Scientist: This site poses a mixed chemical problem: greasy, aromatic helix surface lies beside strands and loops studded with arginine and lysine. A binder has to bury the first and answer the charge of the second. The target is the protein component of ribonuclease P, from Gammaproteobacteria, and the binder is a nanobody. Both are numbered straight along the chain.

Target sequence: MERPVPGQGYGFPRSHRLASPVEFRFVFEDACRSSDSWLTVLARPNSLAHPRLGLALSRKQIRKAVDRNRIKRLVRESFRLRQAQLGTIDYVVMARTPATSVNSAVLLRALEKHWLILTRRCSGSSSP

Starting nanobody, our first baseline: EVQLVESGGGLVQAGGSLRLSCVASGINADLFLIAWYRQPPGNERDWVATILDDETFYADSVKGRFTVSRDNAKNTLYLQMNSLEPEDTATYYCWDINDNIWGQGTLVTVSS

The two are predicted to dock like this:
């Protein structure tokens, strides 16, 4: 069987993005946080049937567009491949300057750790 | 290492105004993603406002009364608080979310 499995959520459609101020505000109001030397991730349970992802990268800390675009691509790829395990949670990902000089495998492992921590903390501890 | 210092708190009558300052210092200090929180006496910290780059976000309870602004030359974030009510009484903190640095807070007391 050479065909991909139908119905797998490998895309990153508009419905899975946080892009508007209202969508970012939602997360900022009451977020869980996980961070390391490279990345900071905020998360808040949503009322949708899927996770969403927003990116907030500082031009002051990550000055080159090529570096911002690399980090965005890695985060989107990780999110896309893990969607089934990410719960119904909105995420905002930020990066710190050291992320520009660390290899992609290290960043991807760091993202995996943050996804795991936040799905555990947010899915079971959301307050009404 | 980033450090944040809040100032400008004090006693004010209801209907009055105050402007709080949050001064950031340290290597690579920026004001890219900073939040204002407040802790009323005997309660948990509540979100007040956030600045992300040049966009600002406000809790419904303060929208229209509070305004965030930034002076990059002074590395200072401001919270202008107008039409203050006794329910606004709290210690106000700024929080650099990316670096997880909190200021020590500045007390605002609104008397009726």
């Amino acid at each position: 069987m050479e065909r991909p499995v139908p119905g797998q959520g490998y895309g990153f459609p508009r419905s899975h993005r946080l892009a508007s101020p209202v969508e970012f505000r939602f997360v900022f109001e009451d977020a869980c946080r996980s961070s390391d030397s490279w990345l900071t991730v905020l998360a808040r349970p949503n009322s949708l049937a899927h996770p969403r992802l927003g990116l907030a990268l500082s031009r002051k800390q990550i000055r080159k567009a090529v570096d911002r675009n690399r980090i965005k691509r890695l985060v989107r790829e990780s999110f896309r491949l893990r969607q089934a395990q990410l719960g119904t949670i909105d995420y905002v990902v930020m990066a710190r300057t050291p992320a520009t000089s660390v290899n992609s495998a290290v960043l991807l492992r760091a993202l995996e750790k943050h996804w795991l921590i936040l799905t555990r903390r947010c899915s079971g501890s959301s307050s009404p | 290492e980033v450090q944040l210092v809040e100032s400008g708190g004090g006693l004010v009558q209801a209907g009055g105004s105050l402007r709080l300052s949050c001064v950031a210092s340290g290597i690579n200090a920026d004001l890219f993603l900073i939040a204002w929180y407040r802790q009323p006496p005997g309660n948990e910290r509540d979100w007040v406002a956030t600045i992300l780059d040049d966009e600002t976000f406000y809790a419904d309870s303060v929208k229209g009364r509070f305004t965030v602004s930034r002076d990059n030359a002074k590395n200072t974030l401001y919270l202008q608080m107008n039409s203050l009510e006794p329910e606004d009484t709290a210690t106000y903190y700024c929080w650099d979310i990316n670096d997880n640095i909190w200021g020590q807070g500045t007390l605002v007391t609104v008397s009726s």

What do our outcomes rest on?

Colleague: On computation alone. Structures and outcomes come from a structure prediction model's view of the interface, and no experiment has confirmed them.

Scientist: The first step is Tyr58→Glu/Asn100→Asp. Tyr58, after CDR2, hydrogen-bonds through its backbone to the target's Arg25, and Asn100 in CDR3 packs against the target's Arg33. Does this variant bind more tightly than the baseline?

Colleague: No, binding is predicted to be weaker, so the baseline stays. The model can't place either new side chain with confidence. Acids near arginines look sensible on charge, so the contacts leave this result unexplained.

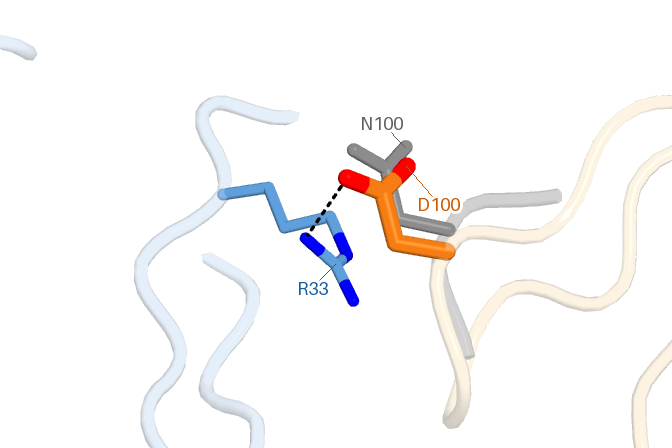
Asn100→Asp beside Arg33 of the target, with the old side chain gray, the new one orange and target residues blue. These views use one predicted model apiece and draw its polar contacts as dashes; a bond that most other predictions lack is treated as absent in the text.

Scientist: Next, Asp30→Glu/Ile97→Thr/Asn100→Trp. Asp30 in CDR1 only grazes the target's Gln61, while Ile97 in CDR3 packs on Leu42 and bonds through its backbone to Arg33. How should complex formation respond?

Colleague: It is predicted to be strongly disfavoured, and none of the three is kept. The new side chains have no reliable placement. One likely factor is that threonine offers Leu42 a smaller, more polar surface than isoleucine does.

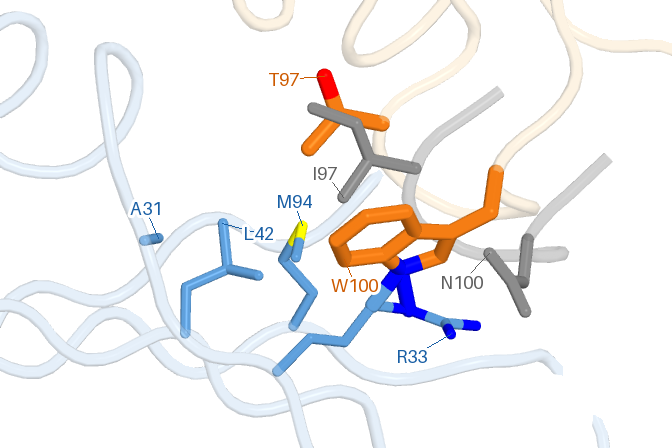
Ile97→Thr and Asn100→Trp, near Ala31, Arg33, Leu42 and Met94 of the target.

Scientist: Now CDR2, with one CDR1 edit: Asp30→Ser/Thr50→Val/Leu52→Phe. Thr50 packs on the target's Phe28, and Leu52 on Phe28 and Ala56. Does this undermine what the baseline does well?

Colleague: Yes, the prediction is that it does, and the baseline is unchanged. The new contacts are too uncertain to read. Perhaps phenylalanine is too bulky for the space leucine fills, but three edits moved together.

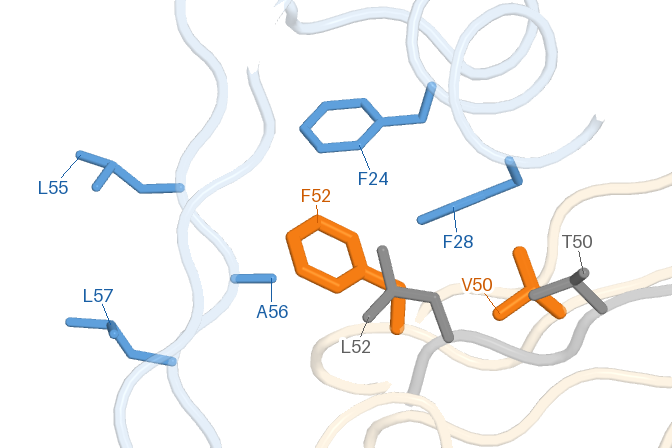
Thr50→Val and Leu52→Phe, near Phe24, Phe28, Leu55, Ala56 and Leu57 of the target.

Scientist: The next step is Glu55→Ser/Trp95→Leu/Asn98→Ser. Glu55 in CDR2 hardly meets the target's Pro21. In CDR3, Trp95 packs on Arg33, and Asn98 reaches Arg33, Thr40 and Arg96. Tighter than the baseline?

Colleague: Probably weaker, by the prediction, so these edits are dropped. Ser55 and Leu95 hold no lasting contact, and Ser98 keeps only a backbone hydrogen bond to Thr40. The smaller CDR3 side chains likely give up too much surface.

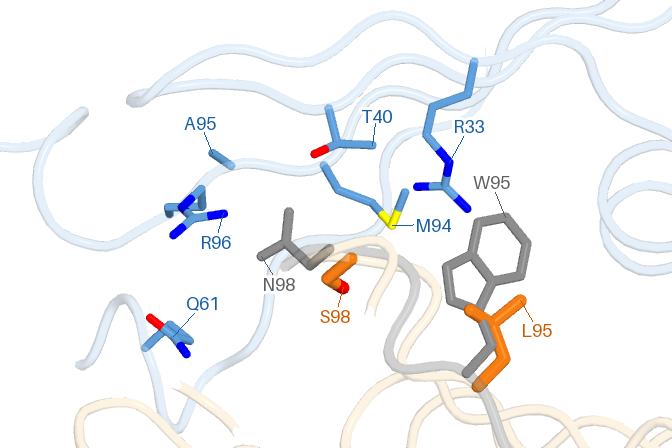
Trp95→Leu and Asn98→Ser, near Arg33, Thr40, Gln61, Met94, Ala95 and Arg96 of the target.

Scientist: Then Glu55→Tyr/Asp99→Gly. Asp99, in CDR3, forms a salt bridge with the target's Arg96. What happens to complex formation?

Colleague: It is predicted to be disfavoured, and the baseline holds. Neither new residue is placed with confidence, but glycine has no charge to offer Arg96, which is a plausible part of the loss.

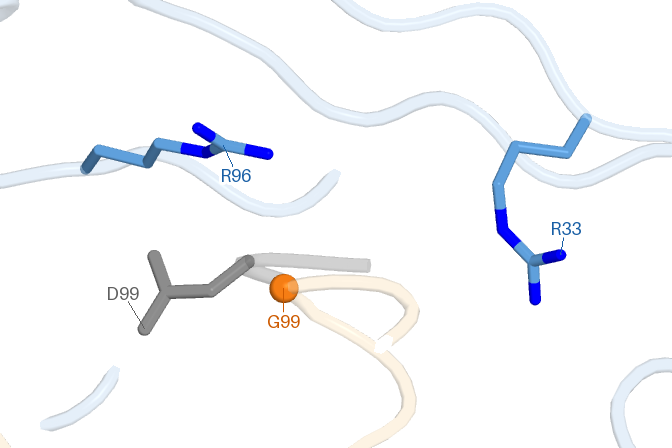
Asp99→Gly, near Arg33 and Arg96 of the target.

Scientist: Asp99 changes again in Phe32→Asp/Tyr58→Arg/Asp99→Gln. Phe32, in CDR1, packs on the target's Ala56, Leu57 and Ser58. Does this set undermine the baseline?

Colleague: Yes, and badly, according to the model, so nothing carries forward. The new contacts can't be trusted. Glutamine is polar but uncharged, so it too would forfeit the salt bridge to Arg96. The step can't tell us what Asp32 does by itself.

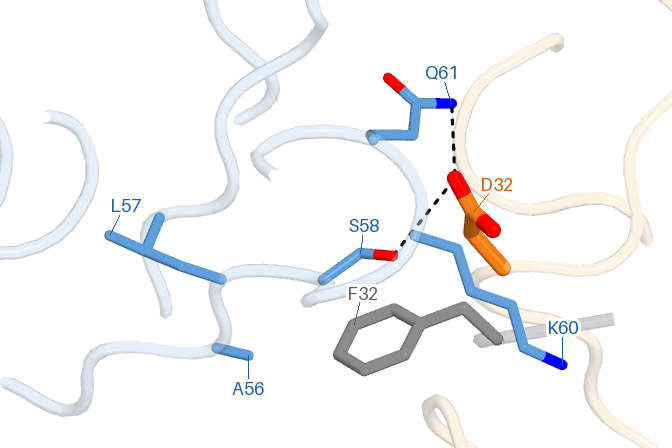
Phe32→Asp, near Ala56, Leu57, Ser58, Lys60 and Gln61 of the target.

Scientist: Next is Leu52→Pro/Asp53→Gln/Asn100→His. Asp53, in CDR2, sits at the edge of the target's Arg59. Does the variant bind more tightly?

Colleague: No, it is predicted to bind far more weakly, and the baseline remains. With no dependable pose, the cause stays open. Swapping an acid for neutral glutamine near Arg59 may contribute.

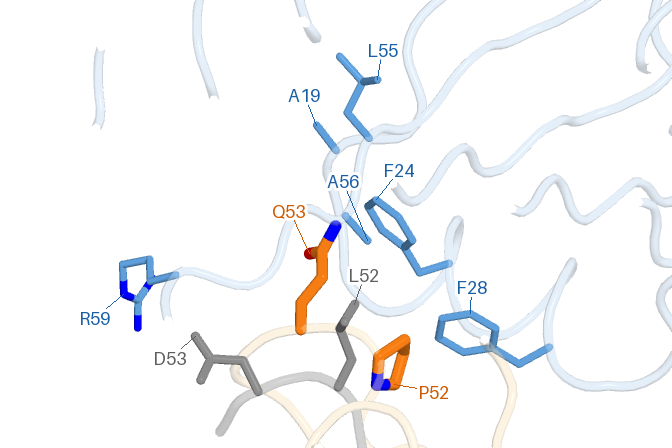
Leu52→Pro and Asp53→Gln laid onto the earlier design's pose, near Ala19, Phe24, Phe28, Leu55, Ala56 and Arg59 of the target.

Scientist: Now Asn28→Arg/Phe57→Tyr/Asn100→Tyr. Asn28 in CDR1 touches nothing lasting; Phe57 in CDR2 packs on the target's Pro21, Phe24, Arg25 and Phe28. How does complex formation fare?

Colleague: It is predicted to be disfavoured, though only probably, and the edits are not kept. Arg28 just reaches Thr97, and Tyr100 packs on Arg33 and Ser35. Tyr57 loses Arg25, however, and the unchanged Leu52 loses Phe28. Thinner packing around the helices may outweigh the gains.

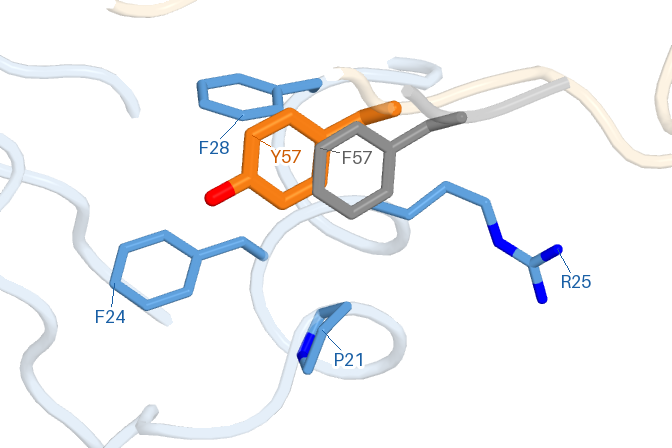
Phe57→Tyr, near Pro21, Phe24, Arg25 and Phe28 of the target.

Scientist: Next comes Leu33→Tyr/Asn98→Pro. Leu33 in CDR1 packs on the target's Phe28 and Met94. Does this pair undermine the baseline?

Colleague: No, it builds on it, with a large predicted gain, and both edits join the baseline. Tyr33's side chain hydrogen-bonds to the backbone of Ala56, Ser58 and Ala95 while packing on Ser58 and Met94. Pro98 keeps a backbone bond to Arg33, adds one to Ser35 and loses Thr40. Tyrosine's mix of ring and hydroxyl probably helps, though the pair was not separated.

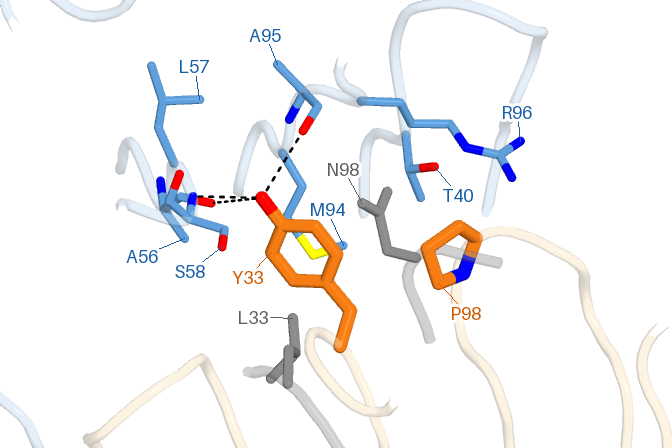
Leu33→Tyr and Asn98→Pro, near Thr40, Ala56, Leu57, Ser58, Met94, Ala95 and Arg96 of the target.

Scientist: From that baseline, Phe32→Ile/Tyr33→Arg. Phe32 now packs on the target's Lys60 and Gln61. Tighter still?

Colleague: No, binding is predicted to be far weaker, so Phe32 and Tyr33 stay. Ile32 touches the same two residues. Arg33 still packs on Ser58 and Met94 but keeps only the hydrogen bond to Ala56's backbone, and that loss may matter most.

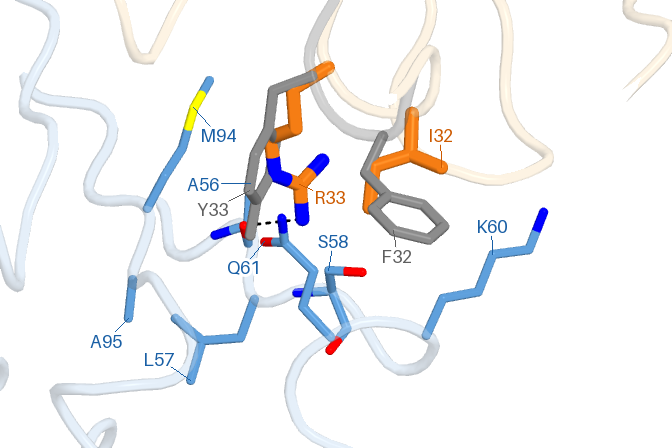
Phe32→Ile and Tyr33→Arg, near Ala56, Leu57, Ser58, Lys60, Gln61, Met94 and Ala95 of the target.

Scientist: Then Phe57→Leu/Ile97→Glu, with Phe57 on the target's Pro21, Phe24 and Phe28, and Ile97 on Leu42. The effect on complex formation?

Colleague: Strongly disfavoured, the model predicts, and the baseline stands. The new side chains lack a trustworthy position. A charged glutamate is likely a poor partner for greasy Leu42, even with Arg33 nearby.

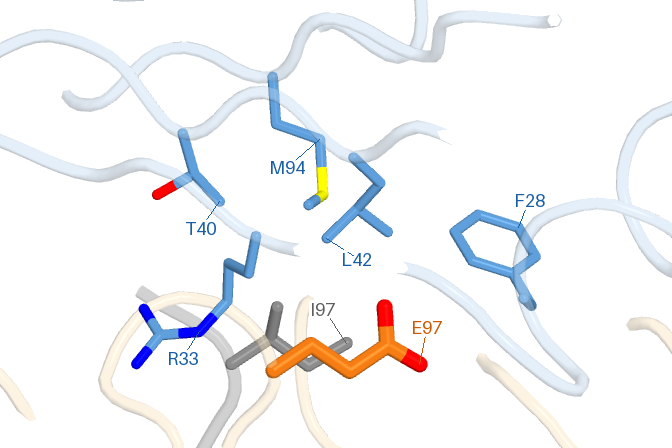
Ile97→Glu, near Phe28, Arg33, Thr40, Leu42 and Met94 of the target.

Scientist: Two edits return in new company: Phe32→Asp/Thr50→Leu/Phe57→Tyr. Does the set undermine the baseline?

Colleague: No, it is predicted to improve on it, and all three carry forward. The pose shifts. Asp32 hydrogen-bonds to Ser58 and to Lys60's backbone, Leu50 packs on Arg25 as well as Phe28, and Tyr57 keeps only Pro21. Leucine's larger greasy surface may help, but the edits share the credit.

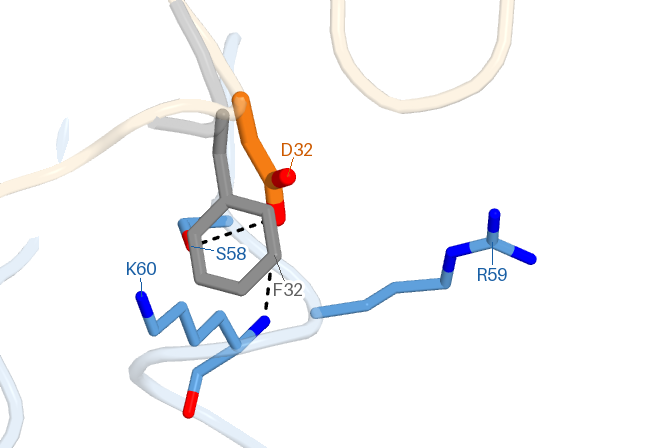
Phe32→Asp, with the old binder laid onto the new pose, near Ser58, Arg59 and Lys60 of the target.

Scientist: Now Tyr57→Trp/Trp95→Asn/Ile97→Tyr. In the shifted pose, Trp95 packs on the target's Phe28, and Ile97 on Phe28 and Met94. Does this bind more tightly?

Colleague: No, much more weakly by prediction, and the edits are discarded. No new contact is reliable, but small, polar asparagine can't replace tryptophan's aromatic surface against Phe28, a reasonable suspect.

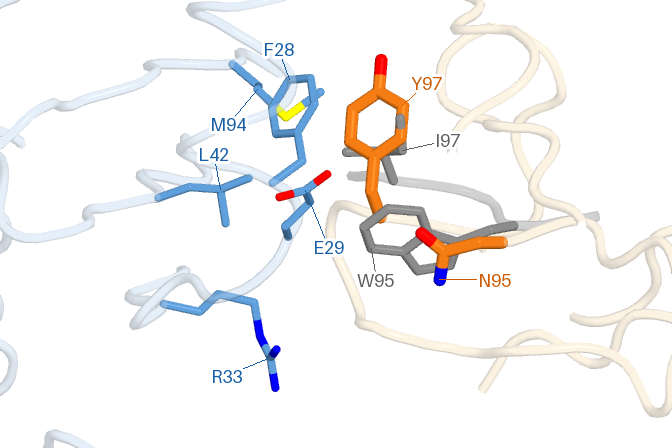
Trp95→Asn and Ile97→Tyr, near Phe28, Glu29, Arg33, Leu42 and Met94 of the target.

Scientist: Next, Ile97→Phe/Pro98→Asn, which restores the original residue at 98. Pro98 currently packs on the target's Met94. What of complex formation?

Colleague: It is predicted to be strongly disfavoured, so Ile97 and Pro98 remain. The new placements are unclear. Phenylalanine is greasy too, so size, rather than polarity, may be the trouble at 97.

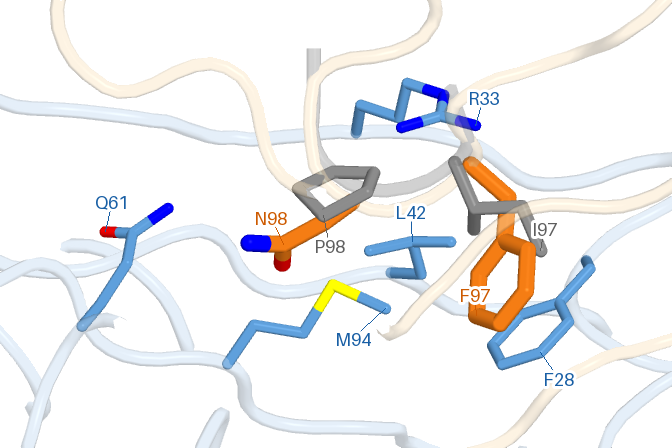
Ile97→Phe and Pro98→Asn laid onto the earlier design's pose, near Phe28, Arg33, Leu42, Gln61 and Met94 of the target.

Scientist: Then Asp30→Gly/Leu50→Thr/Asp54→Glu. Asp54, in CDR2, forms a salt bridge with the target's Arg59. Does this undermine the baseline?

Colleague: Yes, severely, in the model's estimate, and the baseline is kept. The pose shifts again: Thr50 retains Phe28 but loses Arg25, Gly30 touches nothing lasting, and Glu54 loses Arg59. The smaller residue at 50 probably costs packing. Whether Glu54 is at fault can't be told here.

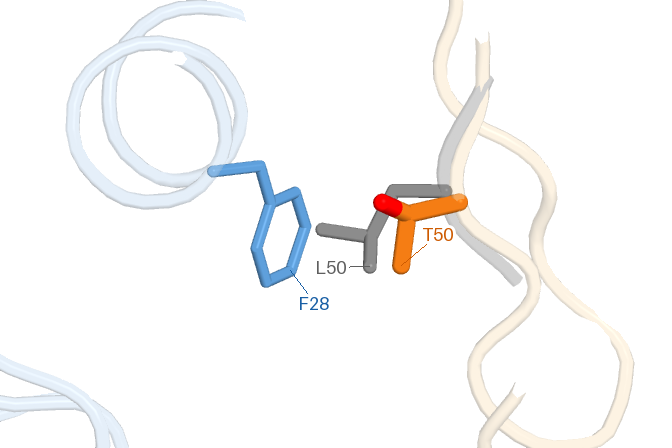
Leu50→Thr, with the old binder laid onto the new pose, near Phe28 of the target.

Scientist: Glu54 gets another hearing in Ala29→Pro/Asp30→Thr/Asp54→Glu. Ala29 and Asp30, both in CDR1, lie at the fringe, near the target's Lys60 and near Ser58 and Gln61. Tighter than the baseline?

Colleague: Yes, tighter binding is predicted, and all three edits are adopted. Pro29 still grazes Lys60, Thr30 packs on Gln61, and Glu54 keeps both the packing and the salt bridge with Arg59. Contacts change too little to explain the gain.

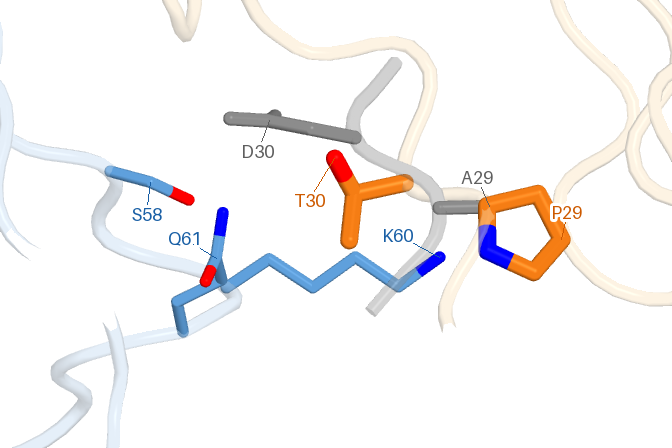
Ala29→Pro and Asp30→Thr, near Ser58, Lys60 and Gln61 of the target.

Scientist: Next, Tyr33→Leu/Asp53→Glu/Trp95→Ile. Asp53 now packs on the target's Ser58 and Arg59 and hydrogen-bonds to Arg59's backbone. How does complex formation respond?

Colleague: It is predicted to be strongly disfavoured, so the baseline stands. Leu33 still packs on Ala56, Ser58 and Met94 but loses its hydrogen bond to Leu57's backbone. Glu53 moves to Ala56 and Leu57, and Ile95 drops Phe28. Losing both aromatic side chains is a likely cause.

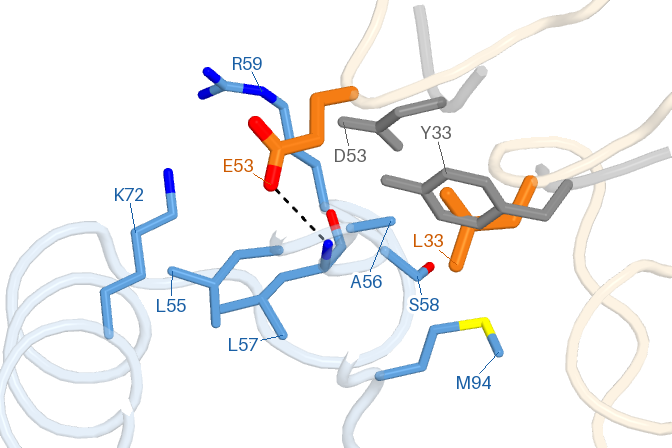
Tyr33→Leu and Asp53→Glu, near Leu55, Ala56, Leu57, Ser58, Arg59, Lys72 and Met94 of the target.

Scientist: Which design is best overall?

Colleague: The one from the step that brought in Pro29, Thr30 and Glu54. It is predicted to be far better than the start.

Final sequence: EVQLVESGGGLVQAGGSLRLSCVASGINPTLDYIAWYRQPPGNERDWVALILDEETYYADSVKGRFTVSRDNAKNTLYLQMNSLEPEDTATYYCWDIPDNIWGQGTLVTVSS

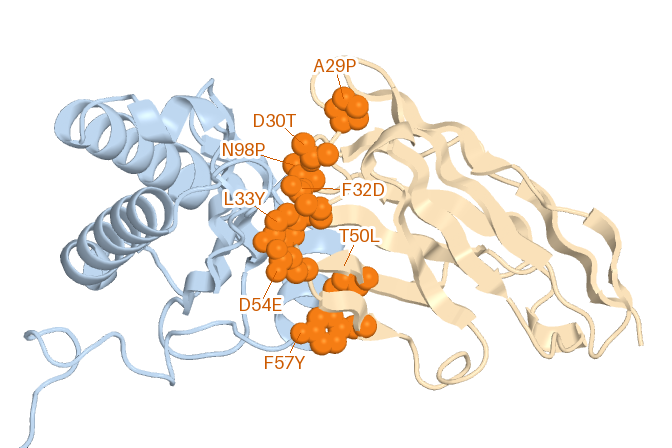
The whole final complex, with the target pale blue, the binder pale orange and the side chains that differ from the start shown as orange spheres.

Scientist: So what does this target want from a binder?

Colleague: The predictions favor three things. First, greasy and aromatic cover for the helices: Leu50 and Leu52 around Pro21, Arg25 and Phe28, and Trp95 on Phe28. Every replacement tried at 52 or 95 sits in a losing set. Ile97 belongs here too, since polar, charged and larger aromatic substitutes all lost.

Second, acids for the basic patches: Asp99 for Arg96, Glu54 for Arg59, and Asp53 beside Arg59. Asp32 suits Ser58 and Lys60 in the later pose, though it also appeared in a losing set.

Third, a tyrosine at 33, which packs on the loop and hydrogen-bonds to its backbone. Arginine and leucine there both came with large predicted losses.

Scientist: And what should be avoided?

Colleague: Neutral residues at 99, small or polar ones at 95, and changes to Asn100, where acidic, aromatic and histidine versions all lost in company. Proline at 98 looks better than asparagine or serine, and tyrosine at 57 has a mixed history. Since every step combined edits, these are leanings for single positions, not proofs.